# Mutating a minibinder against a Eubacteriales nucleotidyltransferase

The starting design is an 84-residue minibinder that rests two helices and a loop against a nucleotidyltransferase from Eubacteriales.

Target sequence: MIYTVDEIRAIMSPIAAIHGVKRVSLFGSYARGEATEDSDVDLLIDRGAIRTAFQMGDLYEELSDALAKELDLVTTKGVGRQFRENIMRDEVLLWDSMDGSDRPTSPSAV

Starting binder sequence: EIRQEFDKDKKELRFISDSGKVFTFTKDILNLLDEVDFDGDVDEDDPELRKAKEELKELFKTFESPKSIRKIFLALKYYRKILQ

Co-folded model of the target and the binder:
């Protein structure tokens, strides 16, 4: 099964909210529109209220169960410089715990 | 590639790098990590908390790939469940 970005967002958003995540972004093949049936779902997590490694593991299991897919969860601080640069190029924002005032939107005119 | 071992007698979780570097997490250390911000500063005077956090940070620094990081998070969560 190949998800759309909107389907991934709809599934993961309530889970991210419950866990107190600050932001979730999609990267990798799903973000590039190149996903296949075998593709992992690659998520970049800005951890927010998640503080411990155990809380990250809880998030991982819940998202993996909901998407029924192999996940690749990375934190914004846990990535190396090379991954961070690649992630920034492909990043598609899925979810933000704040209202629209803190996220990139059309009024910013990039 | 990250390898993991669990010593049932000592209740110790170990992560082992391809170079043979070993990171050991006892039940007591795992319990301490439930209260530690893995990315934040350590404000504790307790040397055990400081060492536990530094060991975890060194583990994530040693295994930088997303797949290795995934294995670390799942192993820590699994063994927390096992030891409760």
């Amino acid at each position: 099964m190949i998800y759309t970005v909107d389907e991934i967002r709809a599934i993961m958003s309530p889970i991210a909210a419950i866990h107190g995540v600050k932001r979730v972004s999609l990267f990798g093949s799903y973000a590039r529109g190149e996903a296949t049936e075998d593709s992992d779902v690659d998520l970049l997590i800005d951890r927010g209220a998640i503080r411990t490694a155990f809380q990250m593991g809880d998030l991982y299991e819940e998202l993996s169960d909901a998407l029924a897919k192999e996940l690749d969860l990375v934190t914004t601080k846990g990535v190396g410089r090379q991954f961070r640069e690649n992630i920034m190029r492909d990043e598609v924002l899925l979810w933000d715990s704040m209202d629209g005032s803190d996220r990139p939107t059309s009024p910013s005119a990039v | 590639e990250i390898r993991q071992e669990f010593d049932k007698d000592k209740k110790e979780l170990r992560f082992i790098s391809d170079s043979g570097k070993v990171f050991t997490f006892t039940k007591d250390i795992l319990n301490l990590l439930d209260e530690v911000d893995f990315d934040g500063d350590v404000d504790e005077d307790d040397p055990e908390l400081r060492k536990a956090k530094e060991e975890l940070k060194e583990l994530f620094k040693t295994f930088e790939s997303p797949k290795s990081i995934r294995k670390i998070f799942l192993a820590l969560k699994y063994y927390r469940k096992i030891l409760q």

The binder's third helix lies along the target helix carrying A53, F54, M56, G57, D58, Y60 and E61. Binder L76 and R80 surround target F54, together with L30, L33 and D34 from the binder's first helix. In the adjoining binder loop, F38 settles against target residues including T52 and A53, while its neighbours D37 and D39 pair with target R47.

All structures and effects on binding are computational predictions, not measurements. Each variant is made from and compared with the best design so far, the template, which changes only when a variant improves on it.

## 1. A75S

Binder A75 sits in the third helix and makes no lasting contact with the target. Under the A75S variant, the interaction is predicted to be essentially unaffected, so the template stays. Serine also remains clear of the target, which presumably leaves its hydroxyl nothing to contribute.

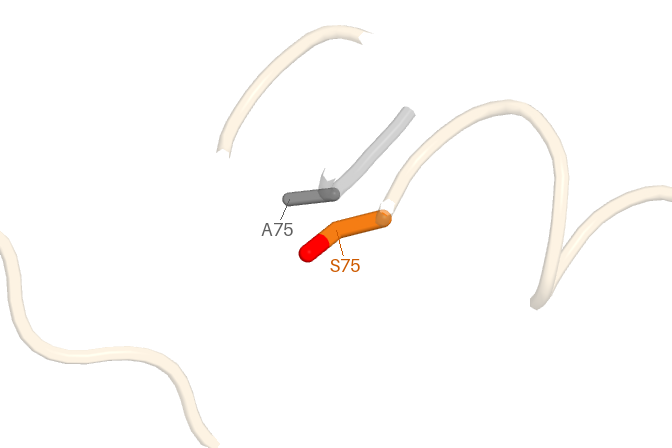
A75S, with the old side chain gray and the new one orange; target residues, blue in these close-ups, are too distant to appear. In every panel, a dashed line is a polar contact in that particular model; the discussion ignores those that don't recur across predictions.

## 2. K77A

Binder K77, in the third helix, lies against target G57 and D58 and forms salt bridges with D58 and E61. The K77A variant's predicted engagement with the target intensifies greatly, and it becomes the template.

Alanine keeps the contact with target G57, and binder K81 now pairs with target E61. Binder R70 and L76 pick up target E70 and A53 respectively, while binder L33 leaves target F54. Glycine lets a neighbouring helix approach closely, so a small residue opposite it probably improves the fit by more than the lysine's salt bridges were worth.

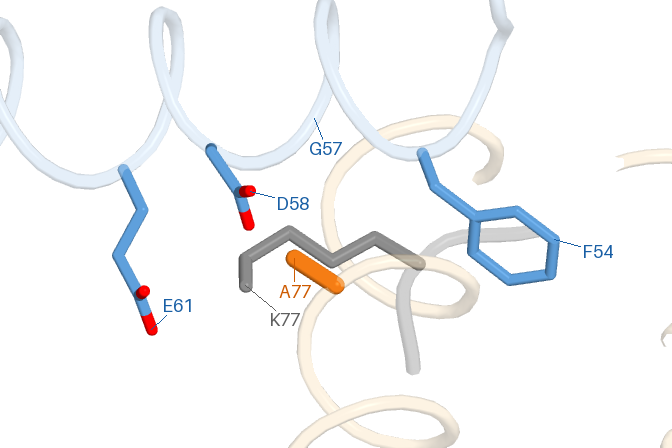
K77A beside target F54, G57, D58 and E61.

## 3. L74E

Binder L74, in the third helix, rests on target Y60 and E61. The modelled interaction between the target and the L74E variant suffers badly. No reliable binding mode emerges. Glutamate plausibly fails because it replaces a hydrophobic partner for the tyrosine ring with a negative charge beside another acid.

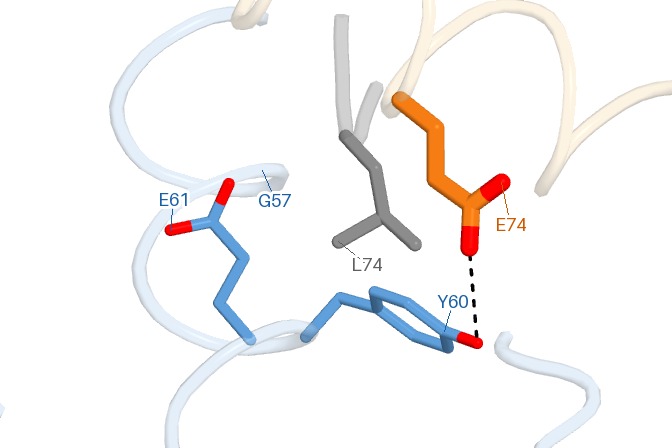
L74E with target G57, Y60 and E61.

## 4. L74M/L76A/R80L

Along the binder's third helix, L74 touches target Y60 and E61, L76 touches target A53 and F54, and R80 meets target F54. Under this variant, binding is predicted to be strongly disfavoured. The binder cannot be placed with confidence. Shortening L76 may strip hydrophobic cover from target F54, but the mutations cannot be judged separately.

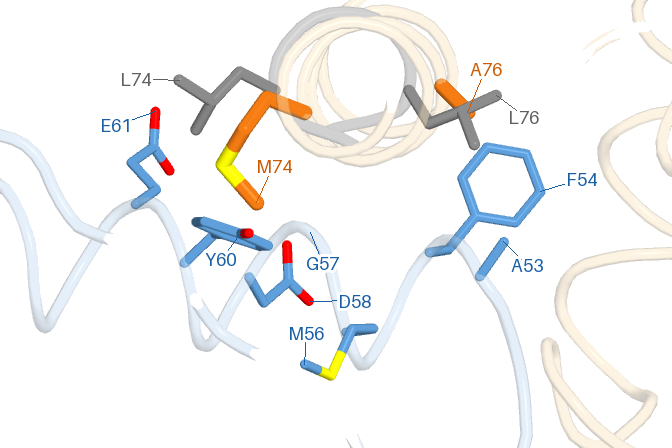
L74M and L76A, laid onto the earlier design's pose, with target A53, F54, Y60 and E61.

## 5. R70Y

Binder R70, in the third helix, leans on target Y60 and E70, forms salt bridges with target E70 and D72, and hydrogen-bonds to the backbone of target L71. The R70Y variant's computed engagement fades sharply. Its position on the target is uncertain, probably because a neutral, rigid ring cannot reproduce arginine's charge and reach at this acidic patch.

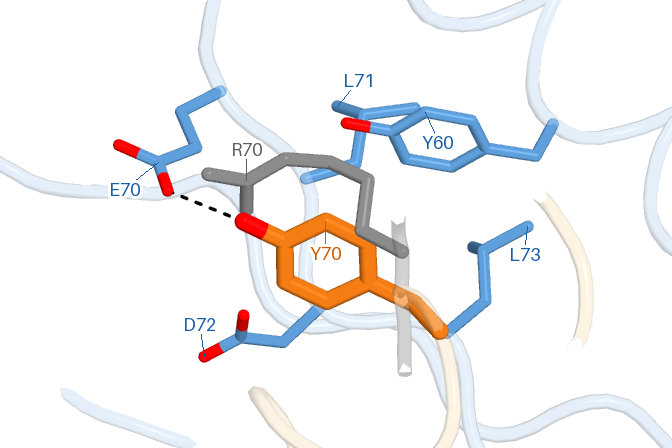
R70Y among target Y60, E70, L71, D72 and L73.

## 6. G40Y/P66H/R70I

In the binder, loop residue G40 grazes target K77, third-helix P66 sits on target D72, and R70 spans target Y60 and the acidic patch. The predicted interaction between the target and this variant suffers heavily.

Binder Y40 finds no steady partner. H66 hydrogen-bonds to target D72 and reaches target V74 and F83, and binder K67 pairs with target D40. I70 touches target Y60 and D72 without arginine's polar bonds. The binder loop also lets go of target T75, and binder F73 of target Y60. Given R70Y, losing the arginine is a reasonable suspect.

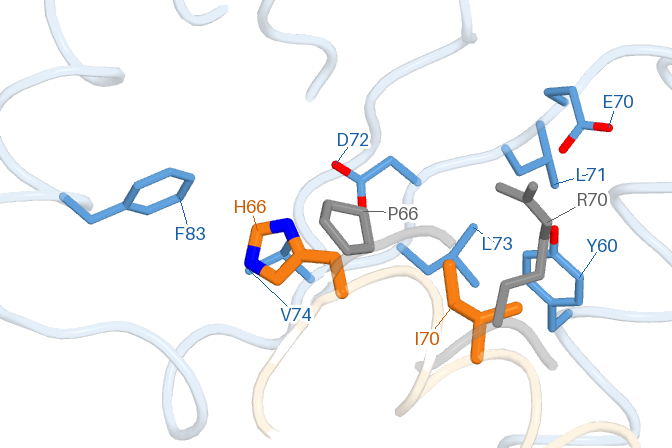
R70I and P66H with target Y60, E70, D72, V74 and F83.

## 7. D39E/I69K/K81R

Binder loop residue D39 pairs with target R47, hydrogen-bonds to target T75 and touches target K77 and G78. In the binder's third helix, I69 brushes target Y60 and K81 pairs with target E61. Under this variant, the interaction is predicted to be favoured, and all three mutations enter the template.

E39 keeps the salt bridge and hydrogen bond and also bonds to the backbone of target G78. R81 bridges target D58 and E61, while K69 has no steady contact. Binder L33 regains target F54, though binder F38, R70 and L76 each shed some packing. Glutamate's extra length and arginine's broad charged head could both help, although neither is tested alone.

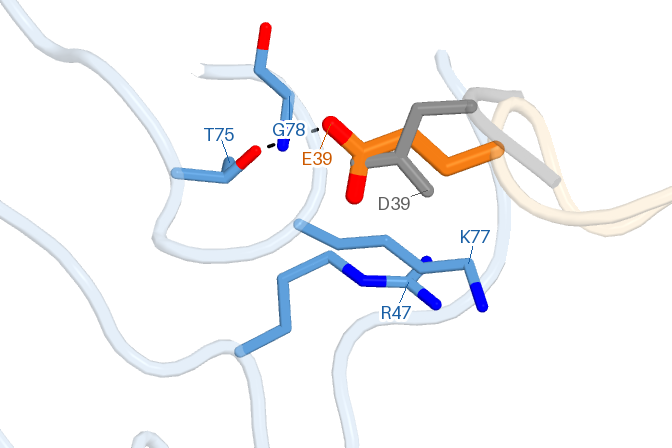
D39E with target R47, T75, K77 and G78.

## 8. E39G/F73Y/L74F

Binder E39 ties the loop to target R47, T75 and G78. On the third helix, F73 covers target A53, M56 and Y60, and L74 meets target Y60 and E61. This variant's engagement is expected to fade severely. There is no dependable complex to inspect. Glycine removes the loop's bonding side chain, and the larger aromatics may crowd the helix contact.

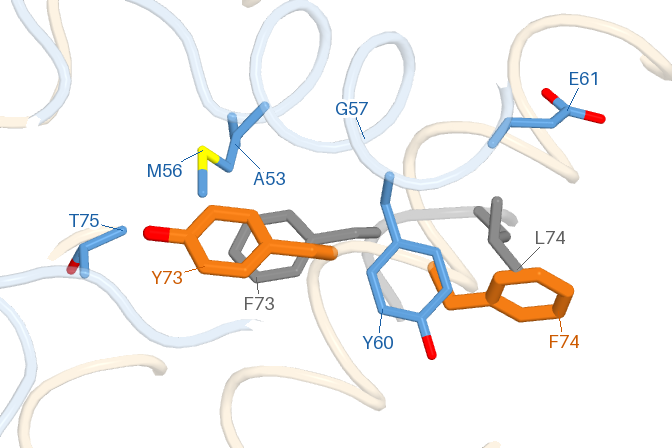
F73Y and L74F facing target A53, M56, G57, Y60 and E61.

## 9. I29E/D34A/L74E

In the binder's first helix, I29 has no regular target partner and D34 lies against target F54, while L74 contacts target Y60 and E61. The modelled interaction with this variant suffers greatly. E29 stays off the interface and A34 still meets target F54, but E74 only skims target S64. Lost leucine packing is the most visible explanation.

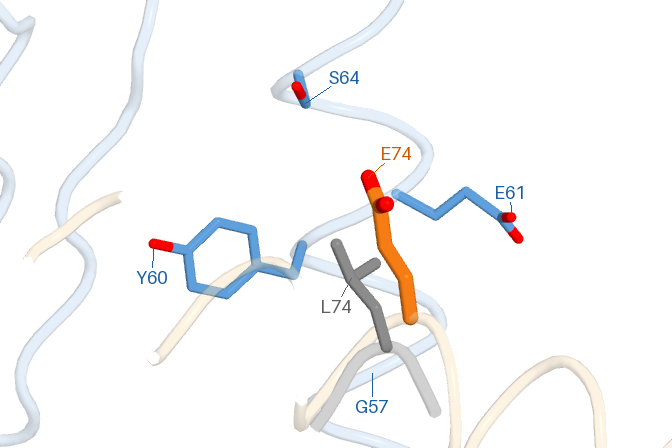
L74E near target G57, Y60, E61 and S64.

## 10. V42P/L74E/R80H

Binder V42 is a loop residue without steady target contact, L74 rests on target Y60 and E61, and R80 on target F54. Under this variant, binding is computed to be strongly disfavoured. P42 gains no partner and H80 retains target F54, whereas E74 hardly reaches target G57, Y60 and S64. The glutamate is again suspect, though proline could also strain the loop.

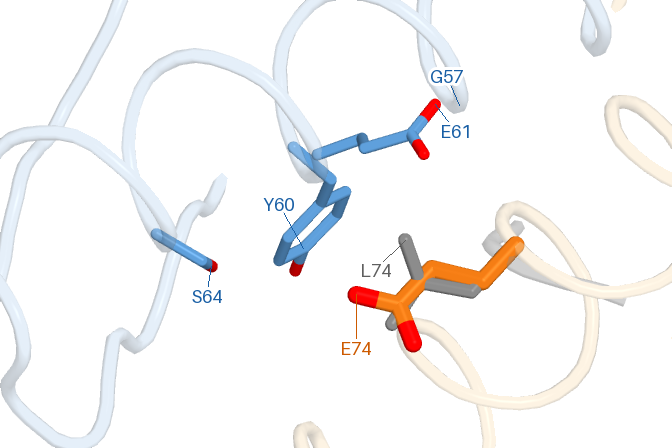
L74E alongside target G57, Y60, E61 and S64.

## 11. L74E

The single mutation returns on the current template, where binder L74 still lies against target Y60 and E61. The variant's predicted engagement fades. E74 makes only glancing contacts along the target helix, and a new hydrogen bond from binder R70 to target S64 apparently cannot compensate. The substitution is therefore costly by itself, probably through lost hydrophobic packing and charge repulsion.

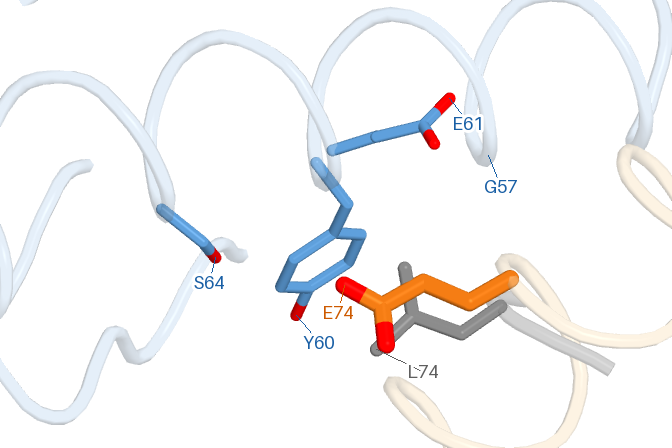
L74E opposite target G57, Y60, E61 and S64.

## 12. F73Y/A77K/R81K

Binder F73 covers target A53, M56 and Y60, A77 sits on target G57, and R81 bridges target D58 and E61. The interaction between the target and this variant is predicted to suffer.

Y73 keeps the same partners and K77 recovers its salt bridges, but K81 disengages and binder L74 loses target Y60 and E61. Binder P66 and K67 gain contacts without rescuing the design. The pattern fits a long side chain at 77 hindering close helix packing, although the other mutations may contribute.

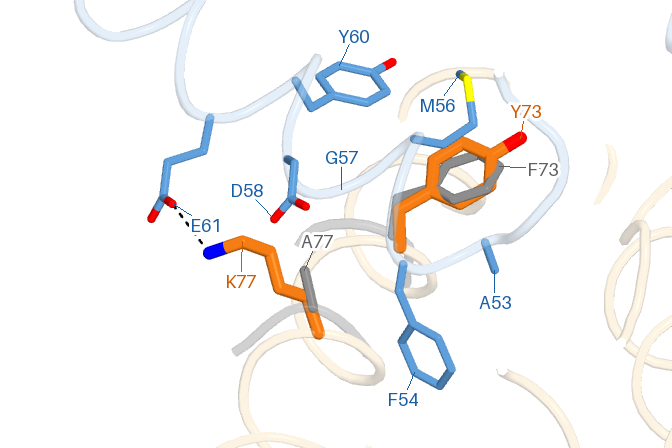
F73Y and A77K with target A53, M56, G57, D58, Y60 and E61.

## 13. K53H/S68E/R80H

Binder K53, in the second helix, and S68, in the third, have no persistent target contacts, while R80 lies on target F54. Under this variant, the interaction is expected to be favoured, and it becomes the template.

H53 and E68 remain off the interface, H80 stays on target F54, and binder E39 adds a backbone hydrogen bond with target K77. Histidine's ring may suit the phenylalanine, but the contacts do not clearly explain the gain or assign it to one mutation.

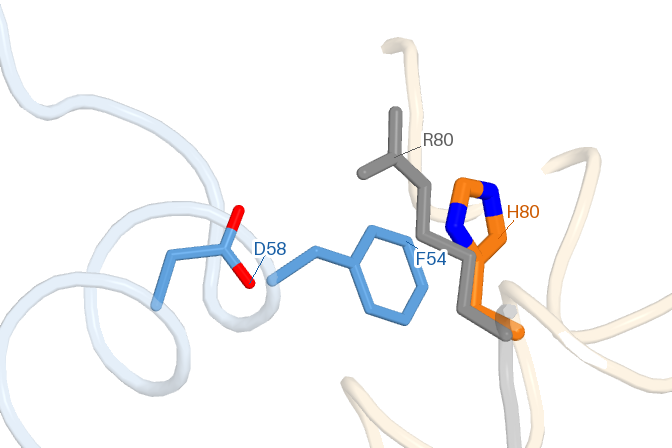
R80H beside target F54 and D58.

## 14. I29E/L30F/L74E

Binder I29 makes no steady contact, its first-helix neighbour L30 touches target F54, and L74 meets target Y60 and E61. This variant's modelled engagement weakens. E29 remains unpartnered and F30 holds target F54, but E74 merely brushes target Y60 and S64, much as it does when introduced alone.

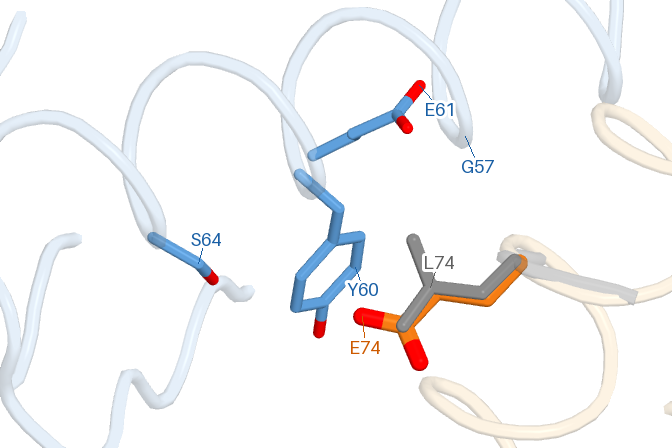
L74E shown with target G57, Y60, E61 and S64.

## 15. L33M/D34L/V36Q

Binder L33 and D34 flank target F54 from the first helix, and D34 also makes a backbone hydrogen bond with target R51. Loop residue V36 grazes target R51 and T52. The predicted interaction with this variant suffers severely.

M33 and L34 still touch target F54, Q36 remains marginal, and binder L76 gains target A53. The hydrogen bond to target R51 disappears, which may unsettle the start of the loop, but so large a loss is not obvious from the contacts.

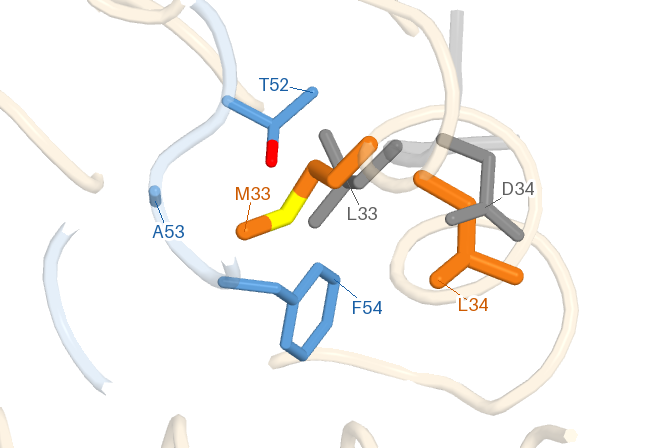
D34L and L33M with target T52, A53 and F54.

## 16. F38P

Binder loop residue F38 nestles among target R47, R51, T52, A53 and M56, and its backbone hydrogen-bonds to that of R51. Under the F38P variant, binding is predicted to be disfavoured.

Proline retains only target T52 and A53. Binder E39 loses its bond to target G78, though binder K67 pairs with target E70. Proline lacks both an aromatic ring and a backbone NH, so it probably compromises packing and hydrogen bonding together.

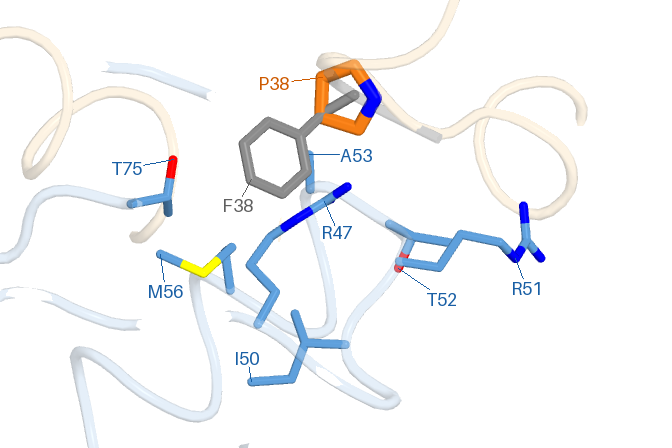
F38P among target R47, R51, T52, A53 and M56.

## 17. L56S/K67E/F73G

Binder L56, in the second helix, just reaches target A53. In the third, K67 grazes target E70 and F73 covers target A53, M56 and Y60. This variant's computed engagement falls away steeply. No convincing placement remains. Removing the ring probably leaves a central cavity, while glycine may weaken the helix and E67 may repel the acidic patch.

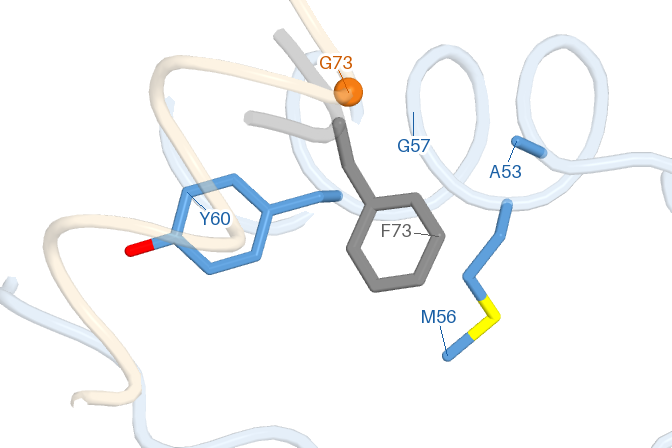
F73G opposite target A53, M56, G57 and Y60.

## 18. Q4V/D28E/L74E

Binder Q4, in the first strand, and D28, in the first helix, lack steady target contacts, while L74 rests on target Y60 and E61. The interaction with this variant is expected to suffer. V4 and E28 stay uninvolved, and E74 only skims target Y60 and S64, again suggesting the cost of losing leucine.

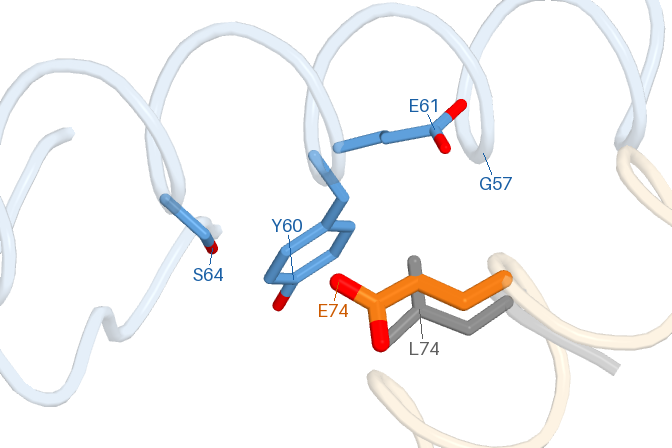
L74E next to target G57, Y60, E61 and S64.

## 19. D37N/E39R/L76V

Binder loop residues D37 and E39 both pair with target R47, and E39 also bonds to target T75, K77 and G78. Third-helix L76 touches target F54. Under this variant, the interaction is predicted to be strongly disfavoured. The binder finds no trustworthy orientation. Neutralising one acid and reversing the other probably turns attraction to target R47 into repulsion, and valine may also pack less well.

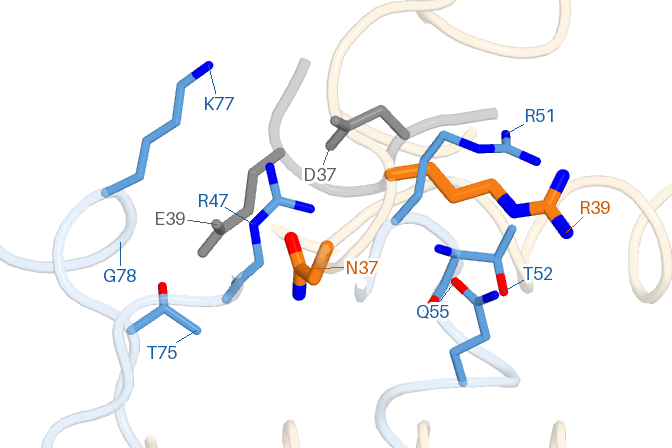
E39R and D37N, laid onto the earlier design's pose, with target R47, R51, T75, K77 and G78.

## The final design and what the target wants

The best design is variant 13, which carries D39E/K53H/S68E/I69K/K77A/R80H/K81R and is predicted to bind far better than the starting design.

Final binder sequence: EIRQEFDKDKKELRFISDSGKVFTFTKDILNLLDEVDFEGDVDEDDPELRKAHEELKELFKTFESPKEKRKIFLALAYYHRILQ

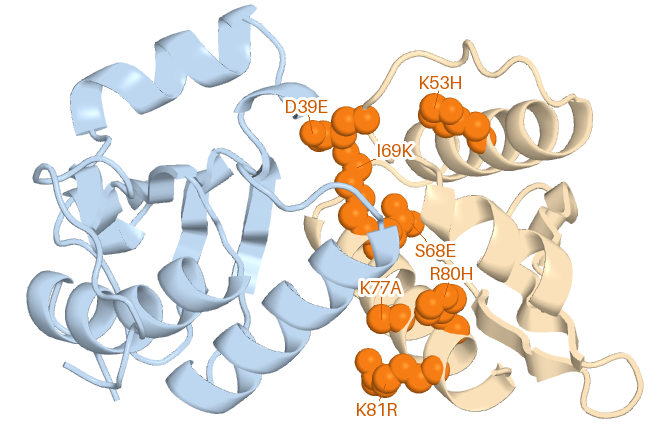
The final complex, with the target pale blue, the binder pale orange and side chains that differ from the start as orange spheres.

The predictions favour a closely fitting, largely hydrophobic helix face. On the binder, that means a small residue at 77 opposite target G57, phenylalanine at 73 over target A53, M56 and Y60, and leucine at 74 against target Y60 and E61. K77A is the only improvement traced to a single mutation. Target F54 stays enclosed by binder L30, L33, D34, L76, A77 and H80.

Around that core, the predictions favour complementary charge. Binder arginines at 70 and 81 face target E70 and the target D58 and E61 pair, respectively. Acids at binder 37 and 39 face target R47, with F38 between them supplying an aromatic anchor and a backbone hydrogen bond.

Single mutations argue against lysine at binder 77, glutamate at 74, tyrosine at 70 and proline at 38. Combined mutations suggest, less directly, that the loop acids, the ring at 73 and the end of the first helix are best preserved. In these models, extra salt bridges do not appear to make up for a poorer fit between the helices.